Researcher: The surface our nanobody is to cover is a patch of strands and adjoining loops on a glycosyltransferase family 2 protein from Clostridium.

The target sequence, possibly just one domain, is: LYMEKLVSIAIVNWNGEKYLYKCIKSLLNQNYKNIEIIVIDNDSTDNSVKIIEENFLDSIKLFRNKNTGYAD

The starting nanobody is: QVQLQESGGGLVQAGGSLRLSCAASGRTDSISLVAWFRQTPGKEREFVAAILWRSGSPLYADSVKGRLTISRGNAKNTVSLQMNVLKPDDTAVYYCAALTFYGGRQDNYWGQGTQVTVSS

This is the structural model for those sequences.
Amino acid sequence: LYMEKLVSIAIVNWNGEKYLYKCIKSLLNQNYKNIEIIVIDNDSTDNSVKIIEENFLDSIKLFRNKNTGYAD
Amino acid sequence: QVQLQESGGGLVQAGGSLRLSCAASGRTDSISLVAWFRQTPGKEREFVAAILWRSGSPLYADSVKGRLTISRGNAKNTVSLQMNVLKPDDTAVYYCAALTFYGGRQDNYWGQGTQVTVSS
Repeated sequence: LYMEKLVSIAIVNWNGEKYLYKCIKSLLNQNYKNIEIIVIDNDSTDNSVKIIEENFLDSIKLFRNKNTGYAD
Repeated sequence: QVQLQESGGGLVQAGGSLRLSCAASGRTDSISLVAWFRQTPGKEREFVAAILWRSGSPLYADSVKGRLTISRGNAKNTVSLQMNVLKPDDTAVYYCAALTFYGGRQDNYWGQGTQVTVSS
């Protein structure tokens, strides 16, 4: 009864390098902790994906338009 | 690992409708989200819509909002993309993709794609 429900937060990102770090950091710092954060990258050409890969990959799920795990 | 198979593509007149389906098999309990992307020749794949696997909550690109509906399909482990009021600009190969998360590891799996052609 005291188990918190999982809340899924999905963000579509397109060239959001100027604000993406602060947005994700804010979500990770909130008091409700049973969350998953999913970023869907819509073919960004800026540093958005690099920011996520370097700072948040262990904390969020990133869905890119590129095939990163080739049907391995 | 997860395998995905799209179906439902074809040729349709502008203003018409199609329903695409994506069937997932394999380790489907690891799926967090299923998405549709589309690609026209010479362009990168474009996000269309996604559905959170557990909740069924949908997410749409602005370009398709109001015309396309993503939902869990009637068959087990399927996702449906209802496409209404189709325009020639919707012509593309539509790919189903899954984001999986298991044991601290995330992976992307992609289907082979299904062609949608909208004629004027």

Modeller: That patch mixes hydrophobic side chains with charged and polar ones. Every structure and binding outcome here is a prediction from modelled complexes, and none is measured. Numbering runs sequentially along each chain, without an antibody scheme. Each design is made from the best one so far, the baseline, and compared with it. The starting nanobody has no reliably predicted position on the target.

Researcher: If L33I/A97Y/Q106D were built, would it beat the baseline at binding?

Modeller: Probably not; it is predicted to fall short. It changes side-chain branching in CDR1 and adds a ring and a negative charge to CDR3. Neither nanobody is placed reliably, so contacts cannot explain the result.

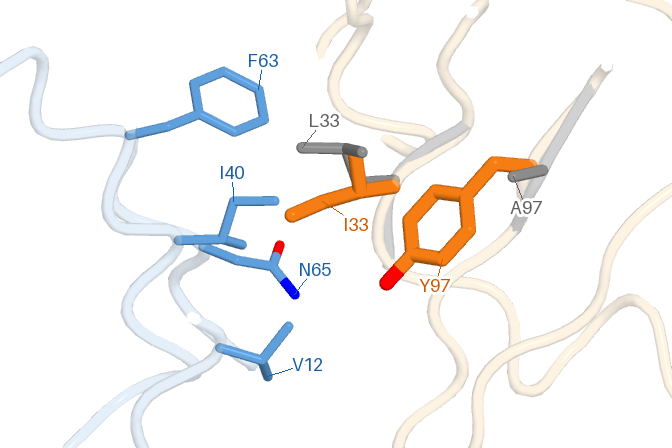
L33I and A97Y near target I40, F63 and N65, with the old binder overlaid on the new pose, old side chains gray, new ones orange and target residues blue. Dashes in these pictures mark polar contacts in a single prediction; the description keeps to bonds found in a majority of the models.

Researcher: Does R54I/L59G bind less or more avidly?

Modeller: Less avidly, by prediction. CDR2 loses a positive charge at 54 and a whole side chain at 59. The placement remains uncertain, and neither mutation can be singled out.

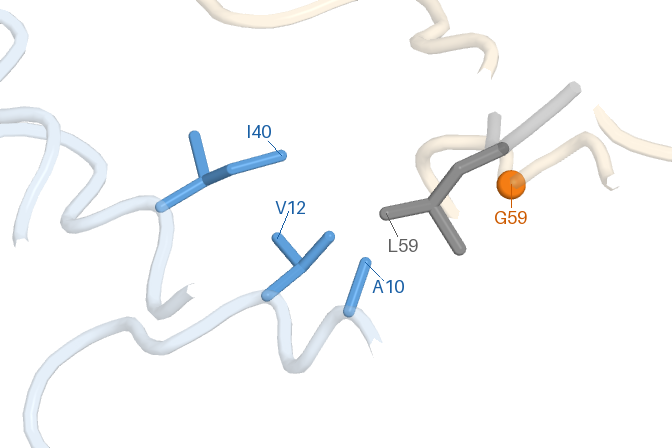
L59G with target A10, V12 and I40.

Researcher: Should A35W/N108H be avoided?

Modeller: Yes, predicted binding drops. Both mutations introduce rings, in CDR1 and CDR3 respectively, but there is no dependable complex to show whether bulk is the problem.

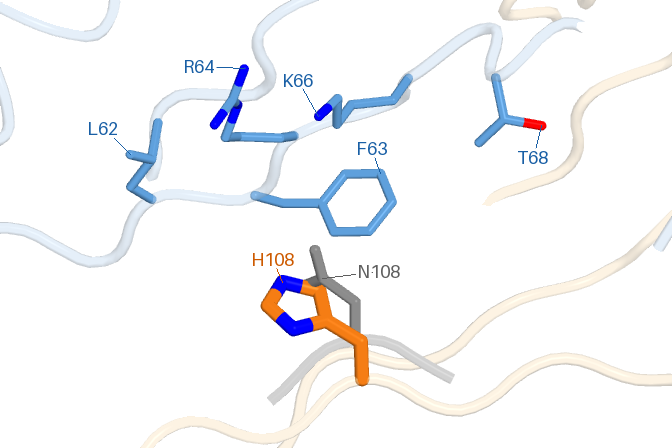
N108H beside target L62, F63 and R64.

Researcher: Describe how L59E/A97L/L99F binds compared with the baseline.

Modeller: More weakly, as modelled. CDR2 gains an acid and CDR3 two larger hydrophobic side chains, with no trustworthy contacts before or after.

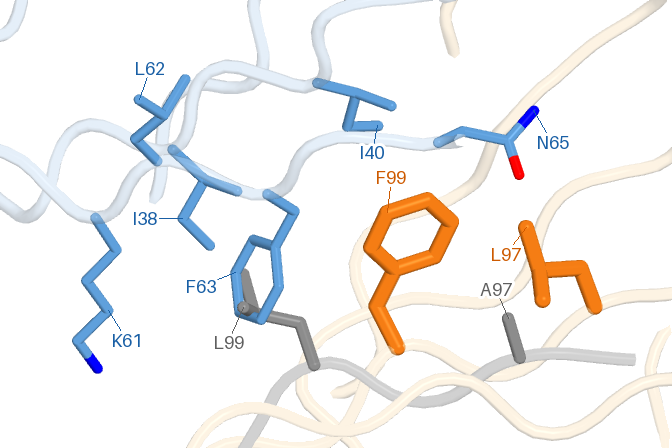
A97L and L99F with target I38, I40, K61 and F63.

Researcher: Would L33S/L99F/F101W count as affinity maturation?

Modeller: No, it erodes predicted affinity. Binder position 33 becomes small and polar while CDR3 gains aromatic bulk. The binding geometry stays unresolved, and so does the cause.

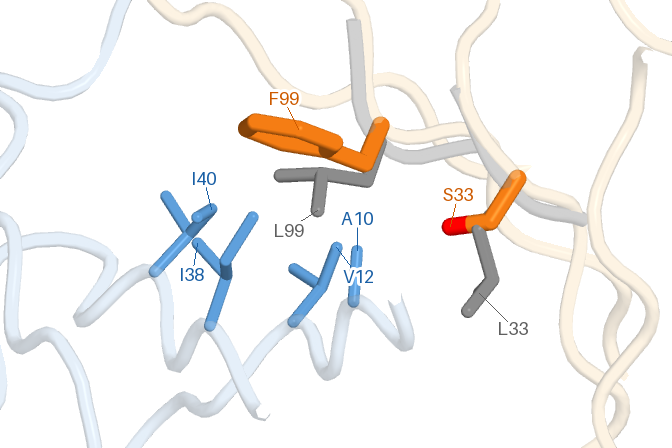
L33S and L99F near target A10, I38 and I40, with the old binder overlaid on the new pose.

Researcher: Would L33K alone outdo the baseline?

Modeller: Probably not; weaker binding is expected. This suggests that a long, charged side chain suits binder position 33 less than leucine does, though neither has reliable contacts to examine.

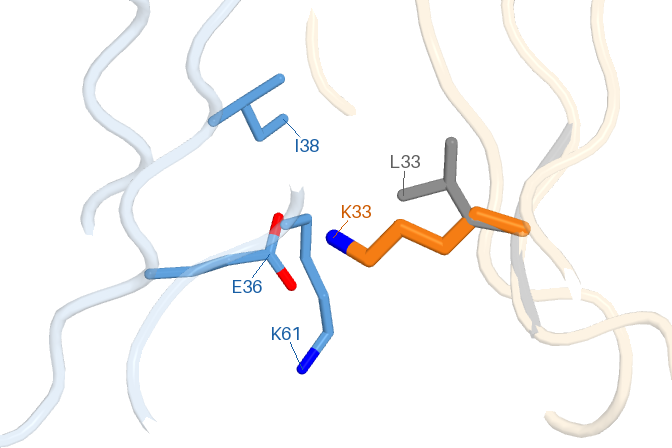
L33K near target E36, I38 and K61, with the old binder overlaid on the new pose.

Researcher: Is L59D/L99F/F101L a more or less avid binder?

Modeller: Less avid, the predictions say. It puts an acid in CDR2 and swaps leucine and phenylalanine within CDR3. No clear placement emerges to explain this, and the starting nanobody remains the baseline.

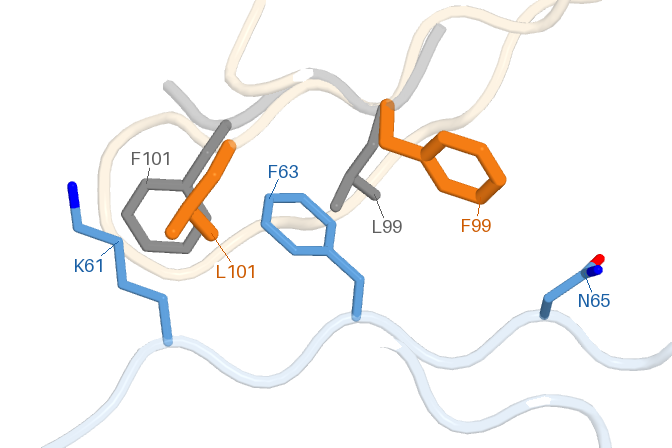
L99F and F101L near target K61, F63 and N65, with the old binder overlaid on the new pose.

Researcher: Is A35L/L52F something to avoid?

Modeller: No, it boosts predicted binding and becomes the baseline. The nanobody now has a well-defined position. Its L35, in CDR1, rests against target I40 and F63, while its F52, in CDR2, lies over target S8, E36 and I38. The larger hydrophobic side chains plausibly fill space across the strands and shield nonpolar surface from water, but they arrive together, so neither gets sole credit.

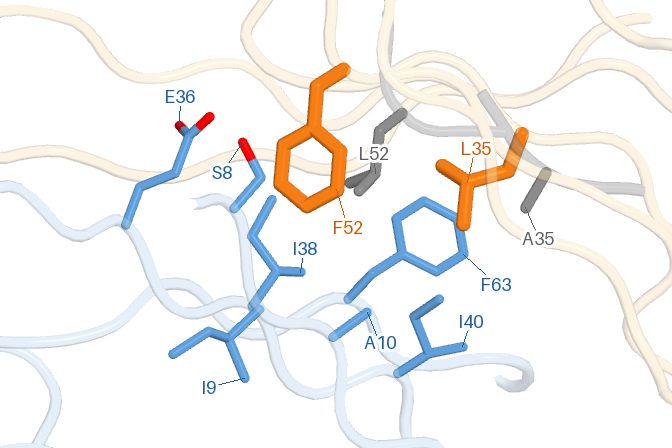
A35L and L52F with target S8, E36, I38, I40 and F63.

Researcher: How does N108M compare with this baseline?

Modeller: It is predicted to bind far more weakly. Binder N108, in CDR3, touches target F63 and hydrogen-bonds to the backbone of target R64. With methionine, the whole placement becomes uncertain. A longer, nonpolar side chain may fit poorly so close to that backbone.

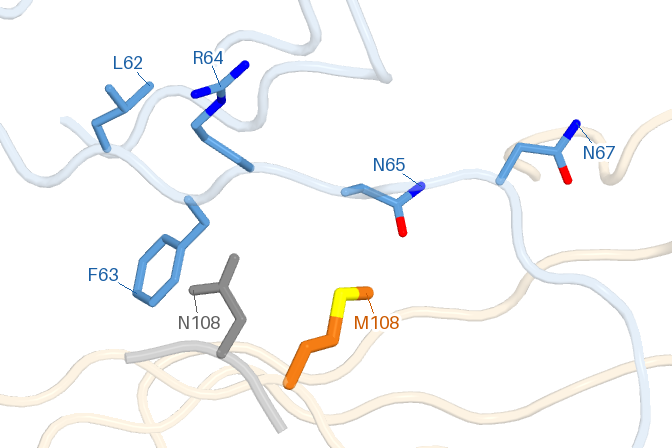
N108M beside target F63, R64 and N65.

Researcher: Is L33V an affinity-maturing mutation?

Modeller: Yes, predicted affinity rises greatly, and it joins the baseline. Leucine and valine at this CDR1 position both contact target I38, so the contacts do not explain the gain. The shorter, beta-branched valine may simply sit more comfortably against the strand.

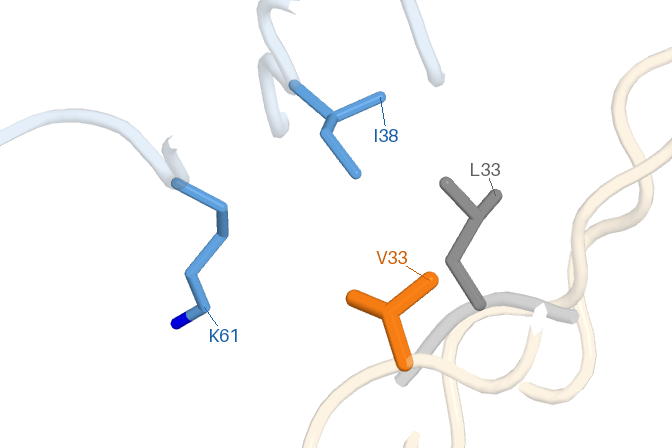
L33V with target I38 and K61.

Researcher: Assuming L59I/Y109F were built, would it beat the baseline?

Modeller: Probably not; they are predicted to be about even, so the baseline stays. At binder position 59, in CDR2, isoleucine covers target S8, I9 and A10 just as leucine does. Either ring at binder 109 only grazes target F63. Both conservative swaps appear tolerated.

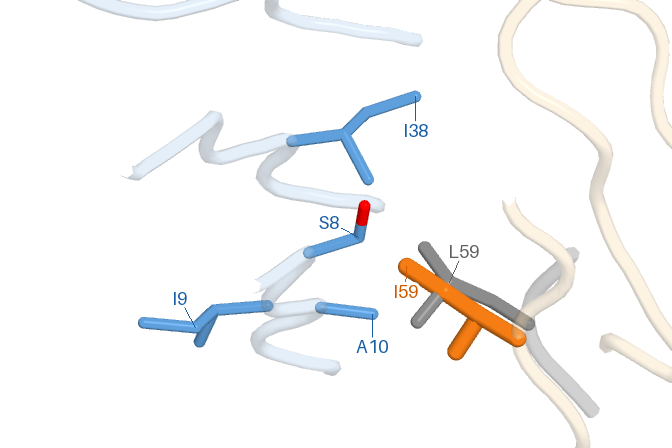
L59I alongside target S8, I9 and A10.

Researcher: Does Q106R/Y109F bind more or less avidly?

Modeller: About equally, as computed, and it is not kept. Binder Q106, in CDR3, hydrogen-bonds to the target backbone at L57, I60 and L62 and touches K61. Arginine retains only the bond to L57 and also leans on that residue. Binder F109 and L99 lose their contact with target F63, while binder F52 gains contact with target K61. These changes may offset one another.

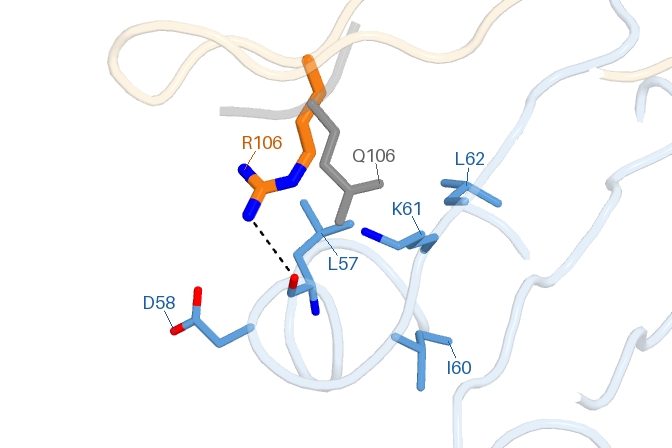
Q106R with target L57, I60, K61 and L62.

Researcher: Should S32R be avoided?

Modeller: Yes, modelled binding falls. Binder S32, in CDR1, hydrogen-bonds to target K61. Arginine still touches that lysine but loses the bond and brings two positive charges together, a likely reason for the decline.

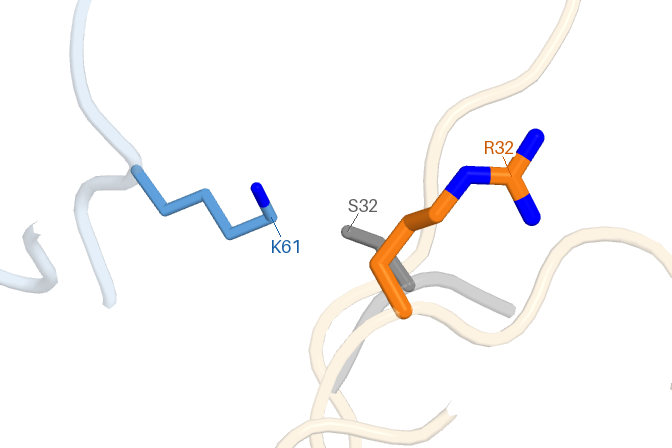
S32R beside target K61.

Researcher: Describe the binding of L35N/F52L/N108D against the baseline.

Modeller: It is predicted to be far weaker, with no dependable placement left. The mutations make binder 35 polar where it faced target I40 and F63, remove the ring over target S8, E36 and I38, and replace an amide bonded to the target backbone at L62 and R64. Aspartate's charged side chain cannot donate hydrogen bonds as asparagine's can. Any of the three could contribute.

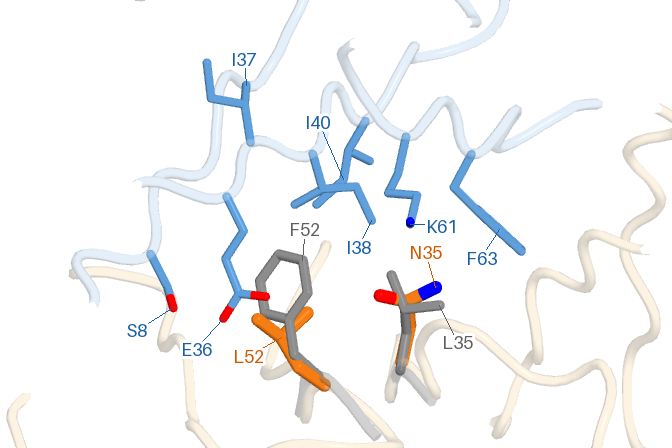
L35N and F52L near target E36, I38, I40 and F63, with the variant overlaid on the earlier design's pose.

Researcher: Would S32A/L99W mature affinity?

Modeller: No, expected affinity falls sharply, and the nanobody's position becomes uncertain. Alanine cannot make serine's hydrogen bond to target K61. Binder L99, in CDR3, nestles against target K61, L62 and F63, where tryptophan may be too large. The two effects cannot be separated.

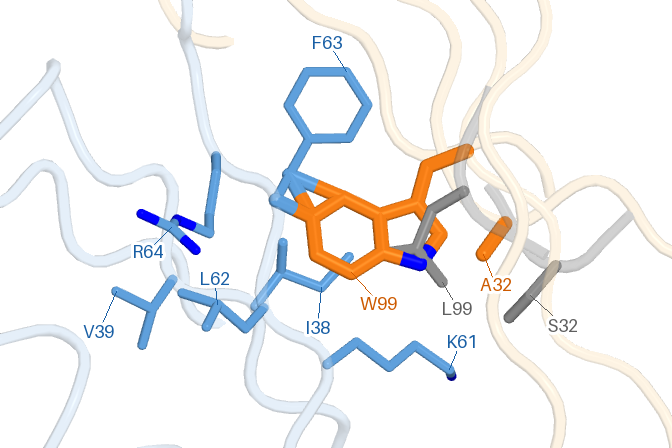
S32A and L99W with target K61, L62 and F63.

Researcher: If built, would S32D/S57G/F101Y bind better than the baseline?

Modeller: Most likely, according to the predictions, and it becomes the baseline. Binder D32 lies against target K61 and forms a salt bridge where serine made a hydrogen bond. In CDR2, G57 gives up serine's bond to target S8 and only brushes S8 and E36. Neither ring at binder 101 holds a steady contact.

Elsewhere, binder F52 gains target I37 and K61, while binder Q106 loses its bonds to the target backbone at L57 and I60. Charge pairing is an attractive explanation, consistent with S32R, but no design isolates S32D.

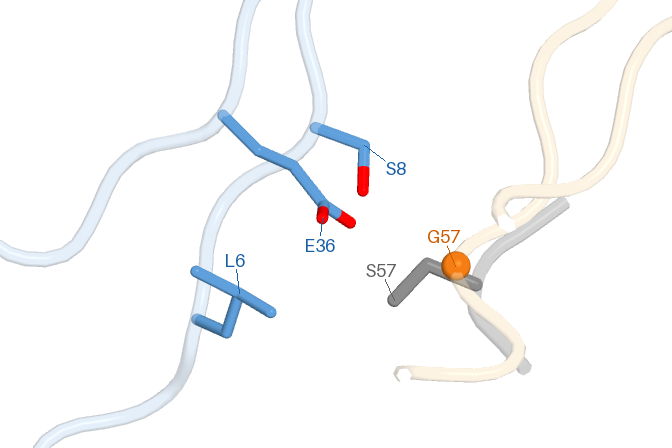
S57G near target L6, S8 and E36.

Researcher: Is binding more or less avid with N108S?

Modeller: About equally avid in the predictions, so N108 stays. Serine still touches target F63 but lacks the bond to the target R64 backbone, and binder F52 loses contact with target K61. That hydrogen bond therefore looks dispensable here, which suggests methionine's trouble lies more in its size or nonpolar character.

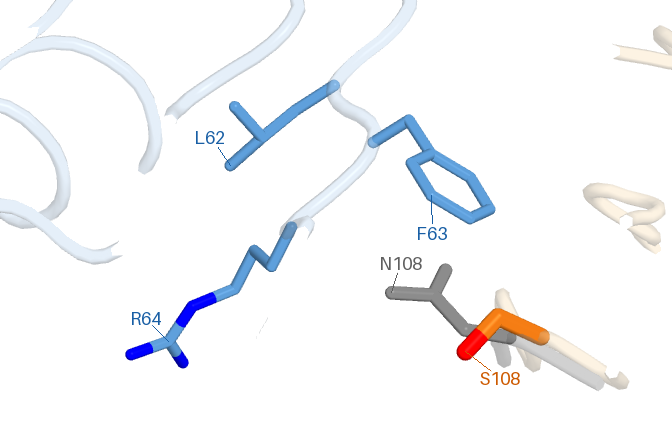
N108S beside target L62, F63 and R64.

Researcher: Should F52R/L99V be avoided?

Modeller: Yes, predicted binding drops steeply. Binder F52 spans target S8, E36, I37, I38 and K61, whereas arginine touches only L6 and E36, forming a salt bridge with the latter. Valine at binder 99 meets target F63 instead of K61 and L62.

Binder S55 also loses its hydrogen bond to target E36, although binder Q106 regains bonds to the target backbone at L57 and I60, and binder N108 at L62. The new polar contacts apparently cannot replace the lost packing, though either mutation could be responsible.

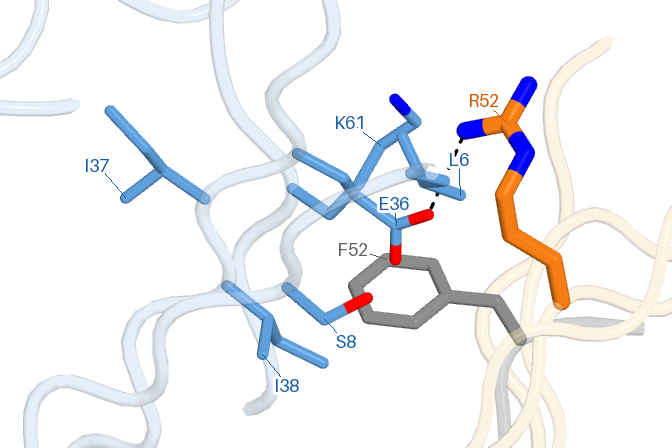
F52R with target L6, S8, E36, I38 and K61.

Researcher: Which design is best overall?

Modeller: The one carrying S32D/L33V/A35L/L52F/S57G/F101Y. It is predicted to bind far better than the start, with a confidently modelled interface.

Its sequence is: QVQLQESGGGLVQAGGSLRLSCAASGRTDSIDVVLWFRQTPGKEREFVAAIFWRSGGPLYADSVKGRLTISRGNAKNTVSLQMNVLKPDDTAVYYCAALTYYGGRQDNYWGQGTQVTVSS

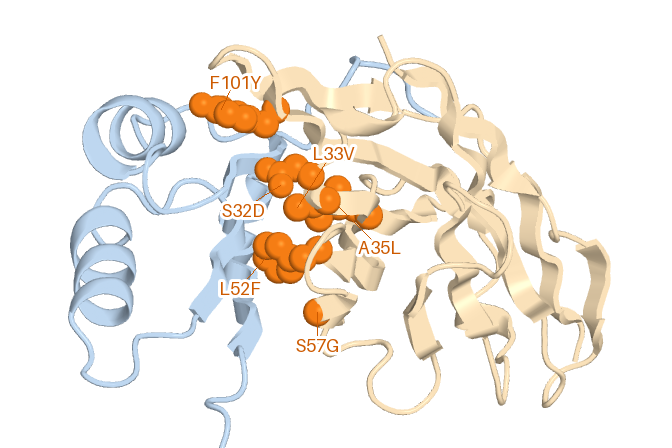
The whole final complex, with the target pale blue, the binder pale orange and side chains that differ from the start as orange spheres.

Researcher: What does this target want from a binder?

Modeller: The predictions favor a closely fitted hydrophobic cover over target I38, I40 and F63. On the binder, that means compact valine at 33, the clearest single gain, with leucine at 35 and phenylalanine at 52. Binder A97 and framework F37, F47 and W110 complete the cover. To either side, binder L99 meets target K61 and L62, and leucine or isoleucine at binder 59 lies along target S8 to A10.

Around that core, they favor complementary polar groups: binder D32 opposite target K61, binder S55 bonded to target E36, and framework R45 bonded to target N65 and the K66 backbone. Binder 108 suits a small, neutral polar residue, asparagine or serine.

They argue against arginine at binder 32, lysine at 33 and methionine at 108. With less certainty, because those mutations come in combinations, they also disfavor making 35 polar, resizing L99 or giving up the ring at 52, even in exchange for a salt bridge.